Researcher: The site on this DUF4402 domain-containing protein from Chitinophagaceae mixes greasy side chains with polar groups along its strands and loops. A binder has to cover the former while making up for any water it strips from the latter. Our candidate is a 75-residue minibinder.

The target is: MNSQELTTGALVAVGAPHSQQVGITFTFTAGLGQATSSLFRKGVLINMQSISSSGSVQFSEAQSGDVISVNGICTGNATIVIDTPTTPATPDQFNAGLIIAGYLIN

The starting binder is: PIIRLRFRVDVEEIRILSFEVEYDLEEPLPININLDDPDKAIVKKADGTIKTYKAKPKIKKEGSILDLDFEIDLN

Co-folded model of the target and the binder:
């Protein structure tokens, strides 16, 4: 049963995209690493976060259909985990070198 | 299709100073290039298989800064 009654005022956009928090966790092992994650919506950059060691970055304004673009460098191995379903799926694993990836938020 | 990747990296501090990608693909493919073997790019295809392509590197070093240009032909 649809219990969402349309009301006046702030409820003018029933079914509008809902912002969500999406975390990206980088694990650099056997070496050093740096990565930049960029949140794109319809080709427009919304936000960007960088890390220089293992850890997580967060986007609180992410939506289904956004793309998380990652560029990075590591001297050992790197793993990328995104805590929401994406295409392609994570975990994603990389050897030493340059990393280029993109993840569509489902 | 051709992927062109341009990086400017600091190999002493291990960080990317600038990054530019140009390719005729509708969806991104994960790419990994080992700087010790930069004429090869490891690409994860849409079906999940991992394939190695020739990367055709052009590398210029100025101190700790590398300017890197890769052209990857996915044919």

Modeller: The structures and the effects on binding are all computed estimates, untested by experiment. Each design is compared with its parent, the best design so far.

Researcher: Take I16V with F19Y, in binder strand 2. Ile16 has a backbone hydrogen bond to target Gln34 and touches target Asn71, Gly72 and Ile73. Phe19 lies against target Asn71 and Ile100. Does the pair raise predicted binding?

Modeller: It does, and this design becomes the parent. Val16 keeps everything but the Asn71 contact, and Tyr19 meets the same partners as before. A smaller branched residue may fit better, or the added hydroxyl may suit a partly polar patch, but neither swap can be credited alone.

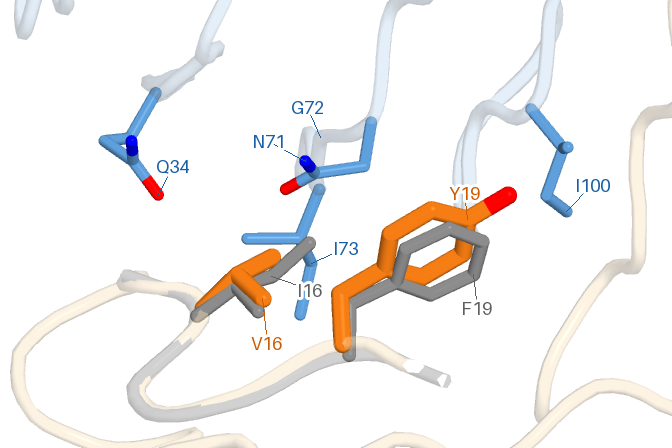
I16V and F19Y beside target Gln34, Asn71, Gly72, Ile73 and Ile100, with old side chains gray, new ones orange and target residues blue. These views use one predicted model apiece and draw its polar contacts as dashes; a bond that most other predictions lack is treated as absent in the text.

Researcher: Binder Asn32, in strand 3, rests on target Phe94 and hydrogen-bonds to the backbone of target Asn95 and Leu98. What's the verdict on N32L?

Modeller: Unfavourable, with far weaker predicted binding. Leucine still touches Phe94, but its side chain cannot make those hydrogen bonds. Their loss probably outweighs the gains nearby, including a bond from binder Asn34 to the backbone of target Ala96.

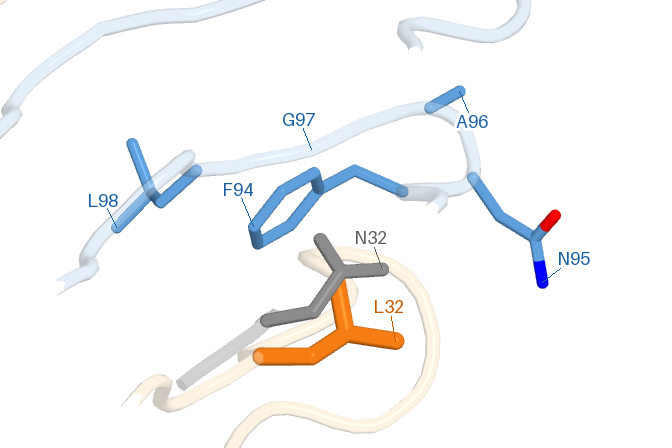
N32L beside target Phe94, Asn95 and Leu98.

Researcher: Binder Val9, in strand 1, contacts target Ile73. Judge V9I: does binding drop?

Modeller: No, it is predicted to hold about steady. Ile9 meets target Leu98 instead, perhaps trading one hydrophobic contact for an equivalent one. The parent keeps valine.

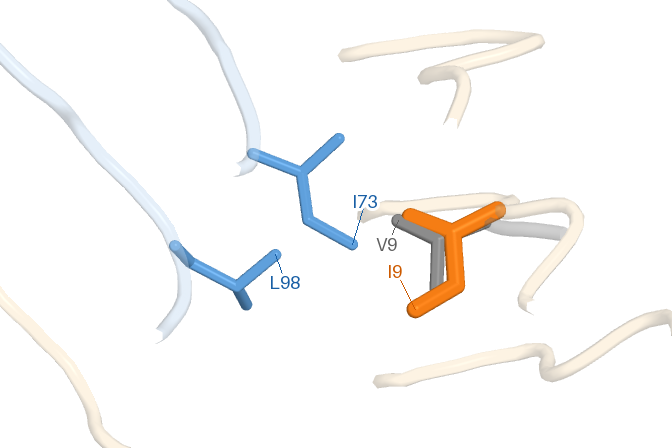
V9I with target Ile73 and Leu98.

Researcher: In the binder's loops, Pro28 sits against target Gly102, and Asn34 grazes target Ala96 and Gly97. Would P28R with N34E make binding worse or better?

Modeller: Far worse, as modelled. The binder cannot be placed reliably, so there are no contacts to explain it. Losing proline's rigidity or adding charges could be responsible.

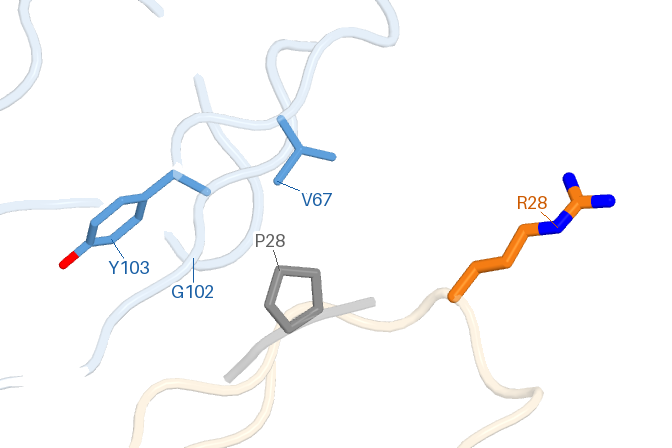
P28R, laid onto the parent's pose, near target Val67, Gly102 and Tyr103.

Researcher: Binder Leu35 reaches from a loop to target Leu98. Is the L35V design tighter or looser than the parent?

Modeller: Looser, by prediction. Val35 touches target Gly97 instead. The shorter side chain apparently cannot reach Leu98, and glycine offers little hydrophobic surface in exchange.

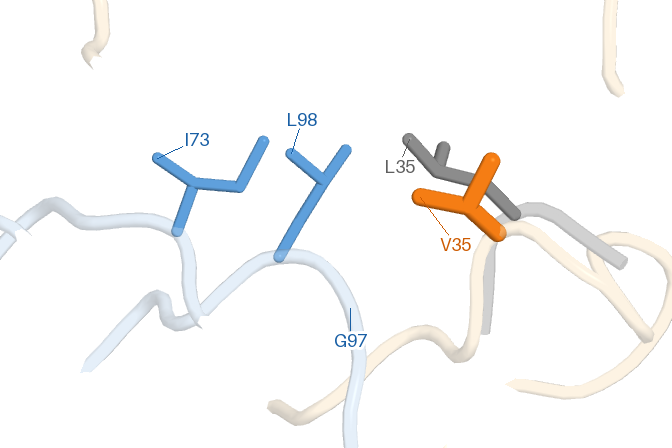
L35V with target Ile73, Gly97 and Leu98.

Researcher: Binder Leu5, in strand 1, leans on target Ile100. Does L5Y push affinity up or down?

Modeller: Down, and the predicted fall is large. Tyr5 still meets Ile100, while binder Phe7 and Pro30 pick up target Asn71 and Tyr103, respectively. The contacts don't explain the loss, though a bulky ring with a polar tip may fit this greasy spot poorly.

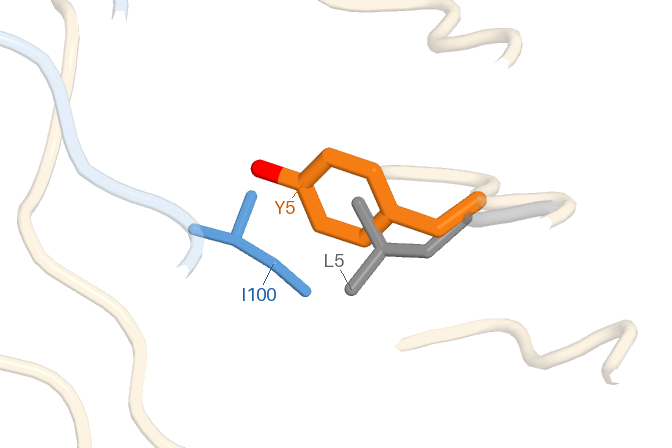
L5Y beside target Ile100.

Researcher: Binder Tyr19 spans target Asn71 and Ile100. Say whether Y19H raises binding.

Modeller: It doesn't; it lowers predicted binding. His19 hydrogen-bonds to Asn71 but leaves Ile100, which binder Val21 now touches. The new bond seems not to replace the cover of a larger, more hydrophobic ring.

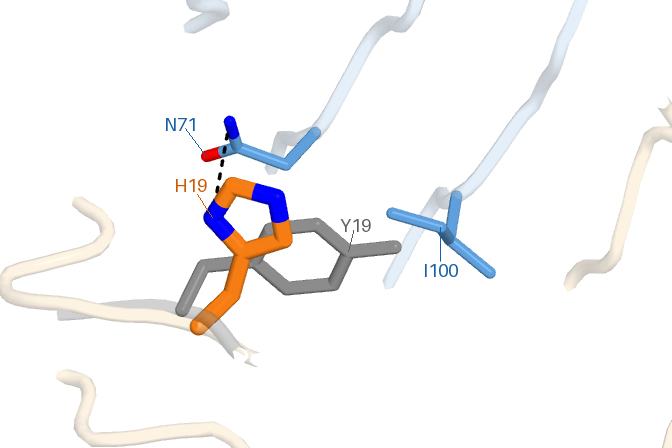
Y19H with target Asn71 and Ile100.

Researcher: Back to binder Asn32, with its contact to target Phe94 and its bonds to the target backbone. What's the verdict on N32H?

Modeller: Unfavourable, with much weaker computed binding. His32 touches target Phe94 and Asn95, but the hydrogen bonds vanish, and binder Pro30 loses Phe94, as it also does with N32L. Since a polar and a greasy replacement both suffer, the amide's particular geometry probably matters.

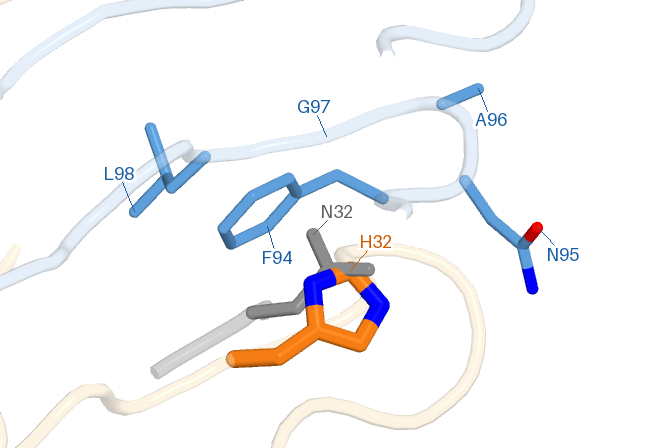
N32H beside target Phe94, Asn95 and Leu98.

Researcher: Binder Phe7, in strand 1, covers target Leu98 and Ile100. Judge F7Y: does binding drop?

Modeller: Yes, it drops sharply in the prediction. Tyr7 keeps both contacts and adds a hydrogen bond to target Asn71. Burying a hydroxyl means stripping away its water, which may cost more here than the bond repays.

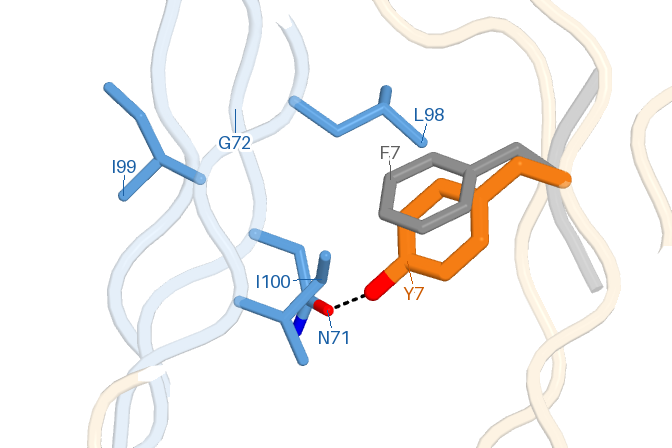
F7Y with target Asn71, Leu98 and Ile100.

Researcher: Binder Val16 has its backbone bond to target Gln34 and nestles against target Gly72 and Ile73. Would V16H be worse or better?

Modeller: Far worse for predicted binding, with no dependable pose to read contacts from. Valine and isoleucine are both accommodated, so I suspect this spot prefers a branched aliphatic group to a polar ring.

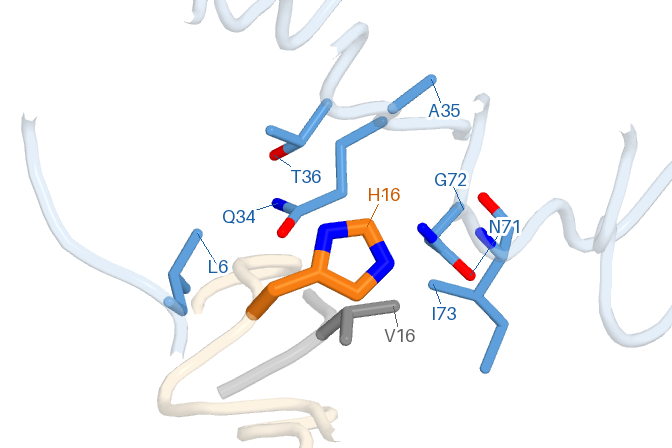
V16H near target Gln34, Asn71, Gly72 and Ile73.

Researcher: Binder Ile33, in strand 3, pairs backbone to backbone with target Leu98. Is the I33L design tighter or looser?

Modeller: Looser, as modelled. Leu33 keeps that hydrogen bond and adds packing against target Leu98 and Ile100, so the contacts don't account for it. Isoleucine's branch near the backbone favors strand geometry, which may support the pairing.

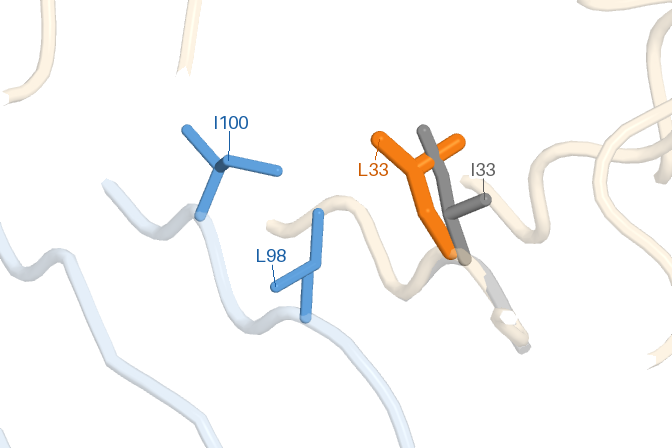
I33L with target Leu98 and Ile100.

Researcher: In the parent, binder Ile14 of strand 2 touches target Leu32, Ile73 and Thr75. Does I14F push affinity up or down?

Modeller: Down, by a wide predicted margin. Phe14 keeps those neighbors and also reaches target Gly33 and Cys74. Touching more need not mean fitting better, and the ring may be too bulky here.

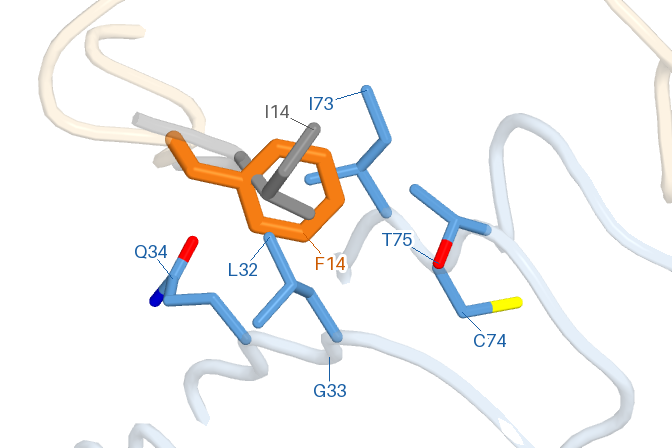
I14F among target Leu32, Gly33, Ile73, Cys74 and Thr75.

Researcher: Binder Asn34 only brushes target Ala96 and Gly97. Say whether N34V raises binding.

Modeller: It doesn't; expected binding falls. Val34 gains a contact with target Phe94, which leaves the loss unexplained. Asparagine can adopt loop conformations that valine resists, so the cost may lie in the binder's own shape.

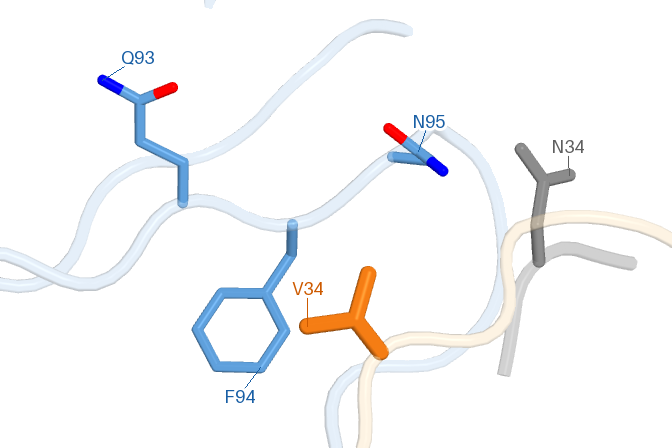
N34V, with the parent laid onto the new pose, near target Gln93, Phe94 and Asn95.

Researcher: Binder Tyr19 lies across target Asn71 and Ile100, while Leu29, in binder strand 3, skims target Ile100 and Ala101. What's the verdict on Y19L with L29I?

Modeller: Unfavourable, with weaker predicted binding. Leu19 keeps both partners, and Ile29 remains in marginal contact, now also with target Gly102. Binder Leu35 gains target Ile73 and Gly97. Losing the broad aromatic face could be the cost, but the swaps can't be separated.

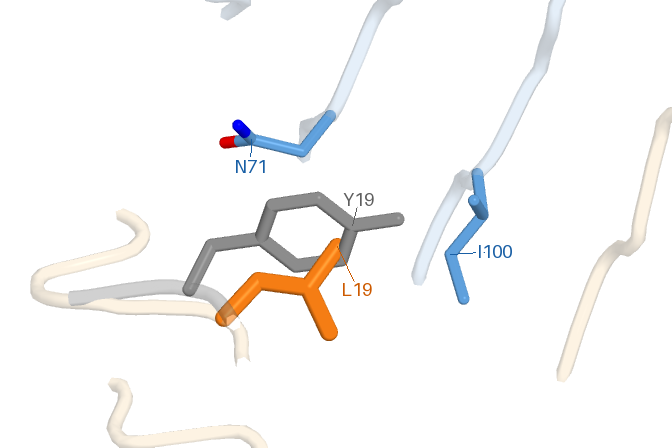
Y19L with target Asn71 and Ile100.

Researcher: Binder Val21, in strand 2, has no consistent contact with the target. Judge V21Q: does binding drop?

Modeller: No, predicted binding climbs, and this design is the new parent. Gln21 just grazes target Ser69 and Ile100, too little for a firm explanation. A longer polar side chain may suit the wet rim of the interface.

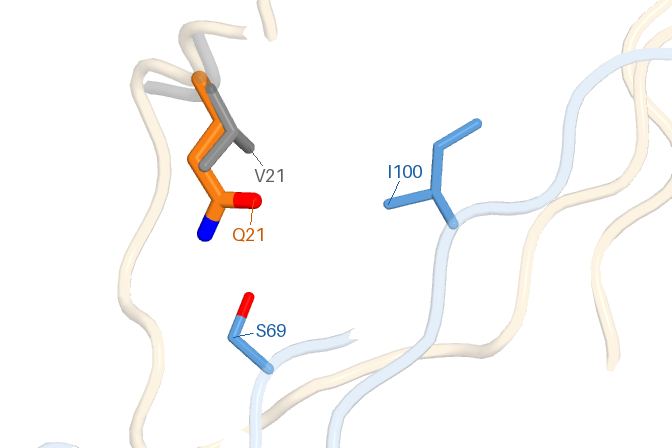
V21Q near target Ser69 and Ile100.

Researcher: Binder Pro30, in strand 3, sits against target Pro88 and Phe94. Would P30T make binding worse or better?

Modeller: Better, by prediction, and the swap is carried forward. Thr30 keeps Phe94 and exchanges Pro88 for target Ala101 and Tyr103. Binder Leu29 now pairs its backbone with target Gly102, binder Pro28 reaches target Leu104, and binder Lys44 hydrogen-bonds to the backbone of target Ala89. Proline disrupts regular strands, so replacing it probably lets the pairing extend.

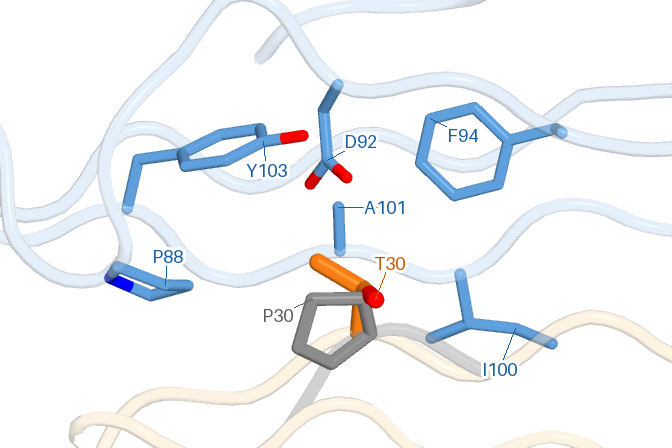
P30T among target Pro88, Phe94, Ala101 and Tyr103.

Researcher: In binder strand 2, Arg15 lies along target Gln34, and Tyr19 still covers target Asn71 and Ile100. Is a design with R15Q and Y19K tighter or looser than the parent?

Modeller: Looser, as computed. Gln15 retains Gln34, while Lys19 touches Asn71 but loses Ile100. That echoes Y19H, although removing the arginine may also contribute.

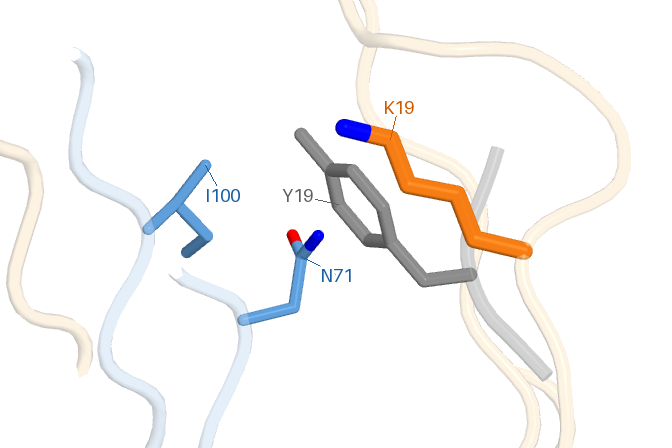
Y19K with target Asn71 and Ile100.

Researcher: Which design is best overall?

Modeller: The one carrying I16V, F19Y, V21Q and P30T. It is predicted to bind far better than the start, and its interface is modelled with confidence.

Its sequence is: PIIRLRFRVDVEEIRVLSYEQEYDLEEPLTININLDDPDKAIVKKADGTIKTYKAKPKIKKEGSILDLDFEIDLN

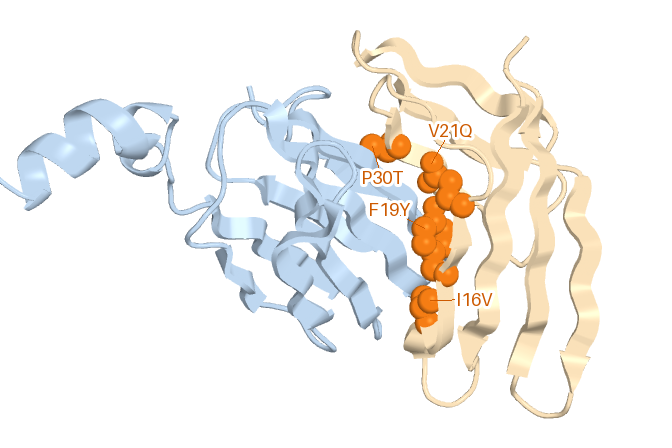
The whole final complex, with the target pale blue, the binder pale orange and the side chains changed by I16V, F19Y, V21Q and P30T as orange spheres.

Researcher: So what does this target want from a binder?

Modeller: The predictions favor a paired strand, with the backbones of binder Leu29, Ile31 and Ile33 bonded to target Gly102, Ile100 and Leu98. Along that binder strand they prefer threonine to proline at 30, isoleucine to leucine at 33, and asparagine at 32, whose amide can satisfy the target backbone. Binder Lys44 adds a salt bridge to target Asp92, though no swap tests it.

They also favor closely fitted hydrophobic cover. Binder Leu5, Phe7, Leu35 and the untested Phe70 shield the target's Leu98 and Ile100 patch, while branched aliphatic residues at binder positions 9, 14 and 16 suit the area around target Ile73. A large aromatic ring seems best at binder position 19, with polar glutamine nearby at 21.

The swaps to avoid put tyrosine at binder position 5 or 7, put rings at 14 or 16, shorten Leu35 or replace Asn32, and the loop residues Pro28 and Asn34 deserve caution. Several designs gain contacts yet lose predicted affinity, so an added contact is no guarantee of a better fit.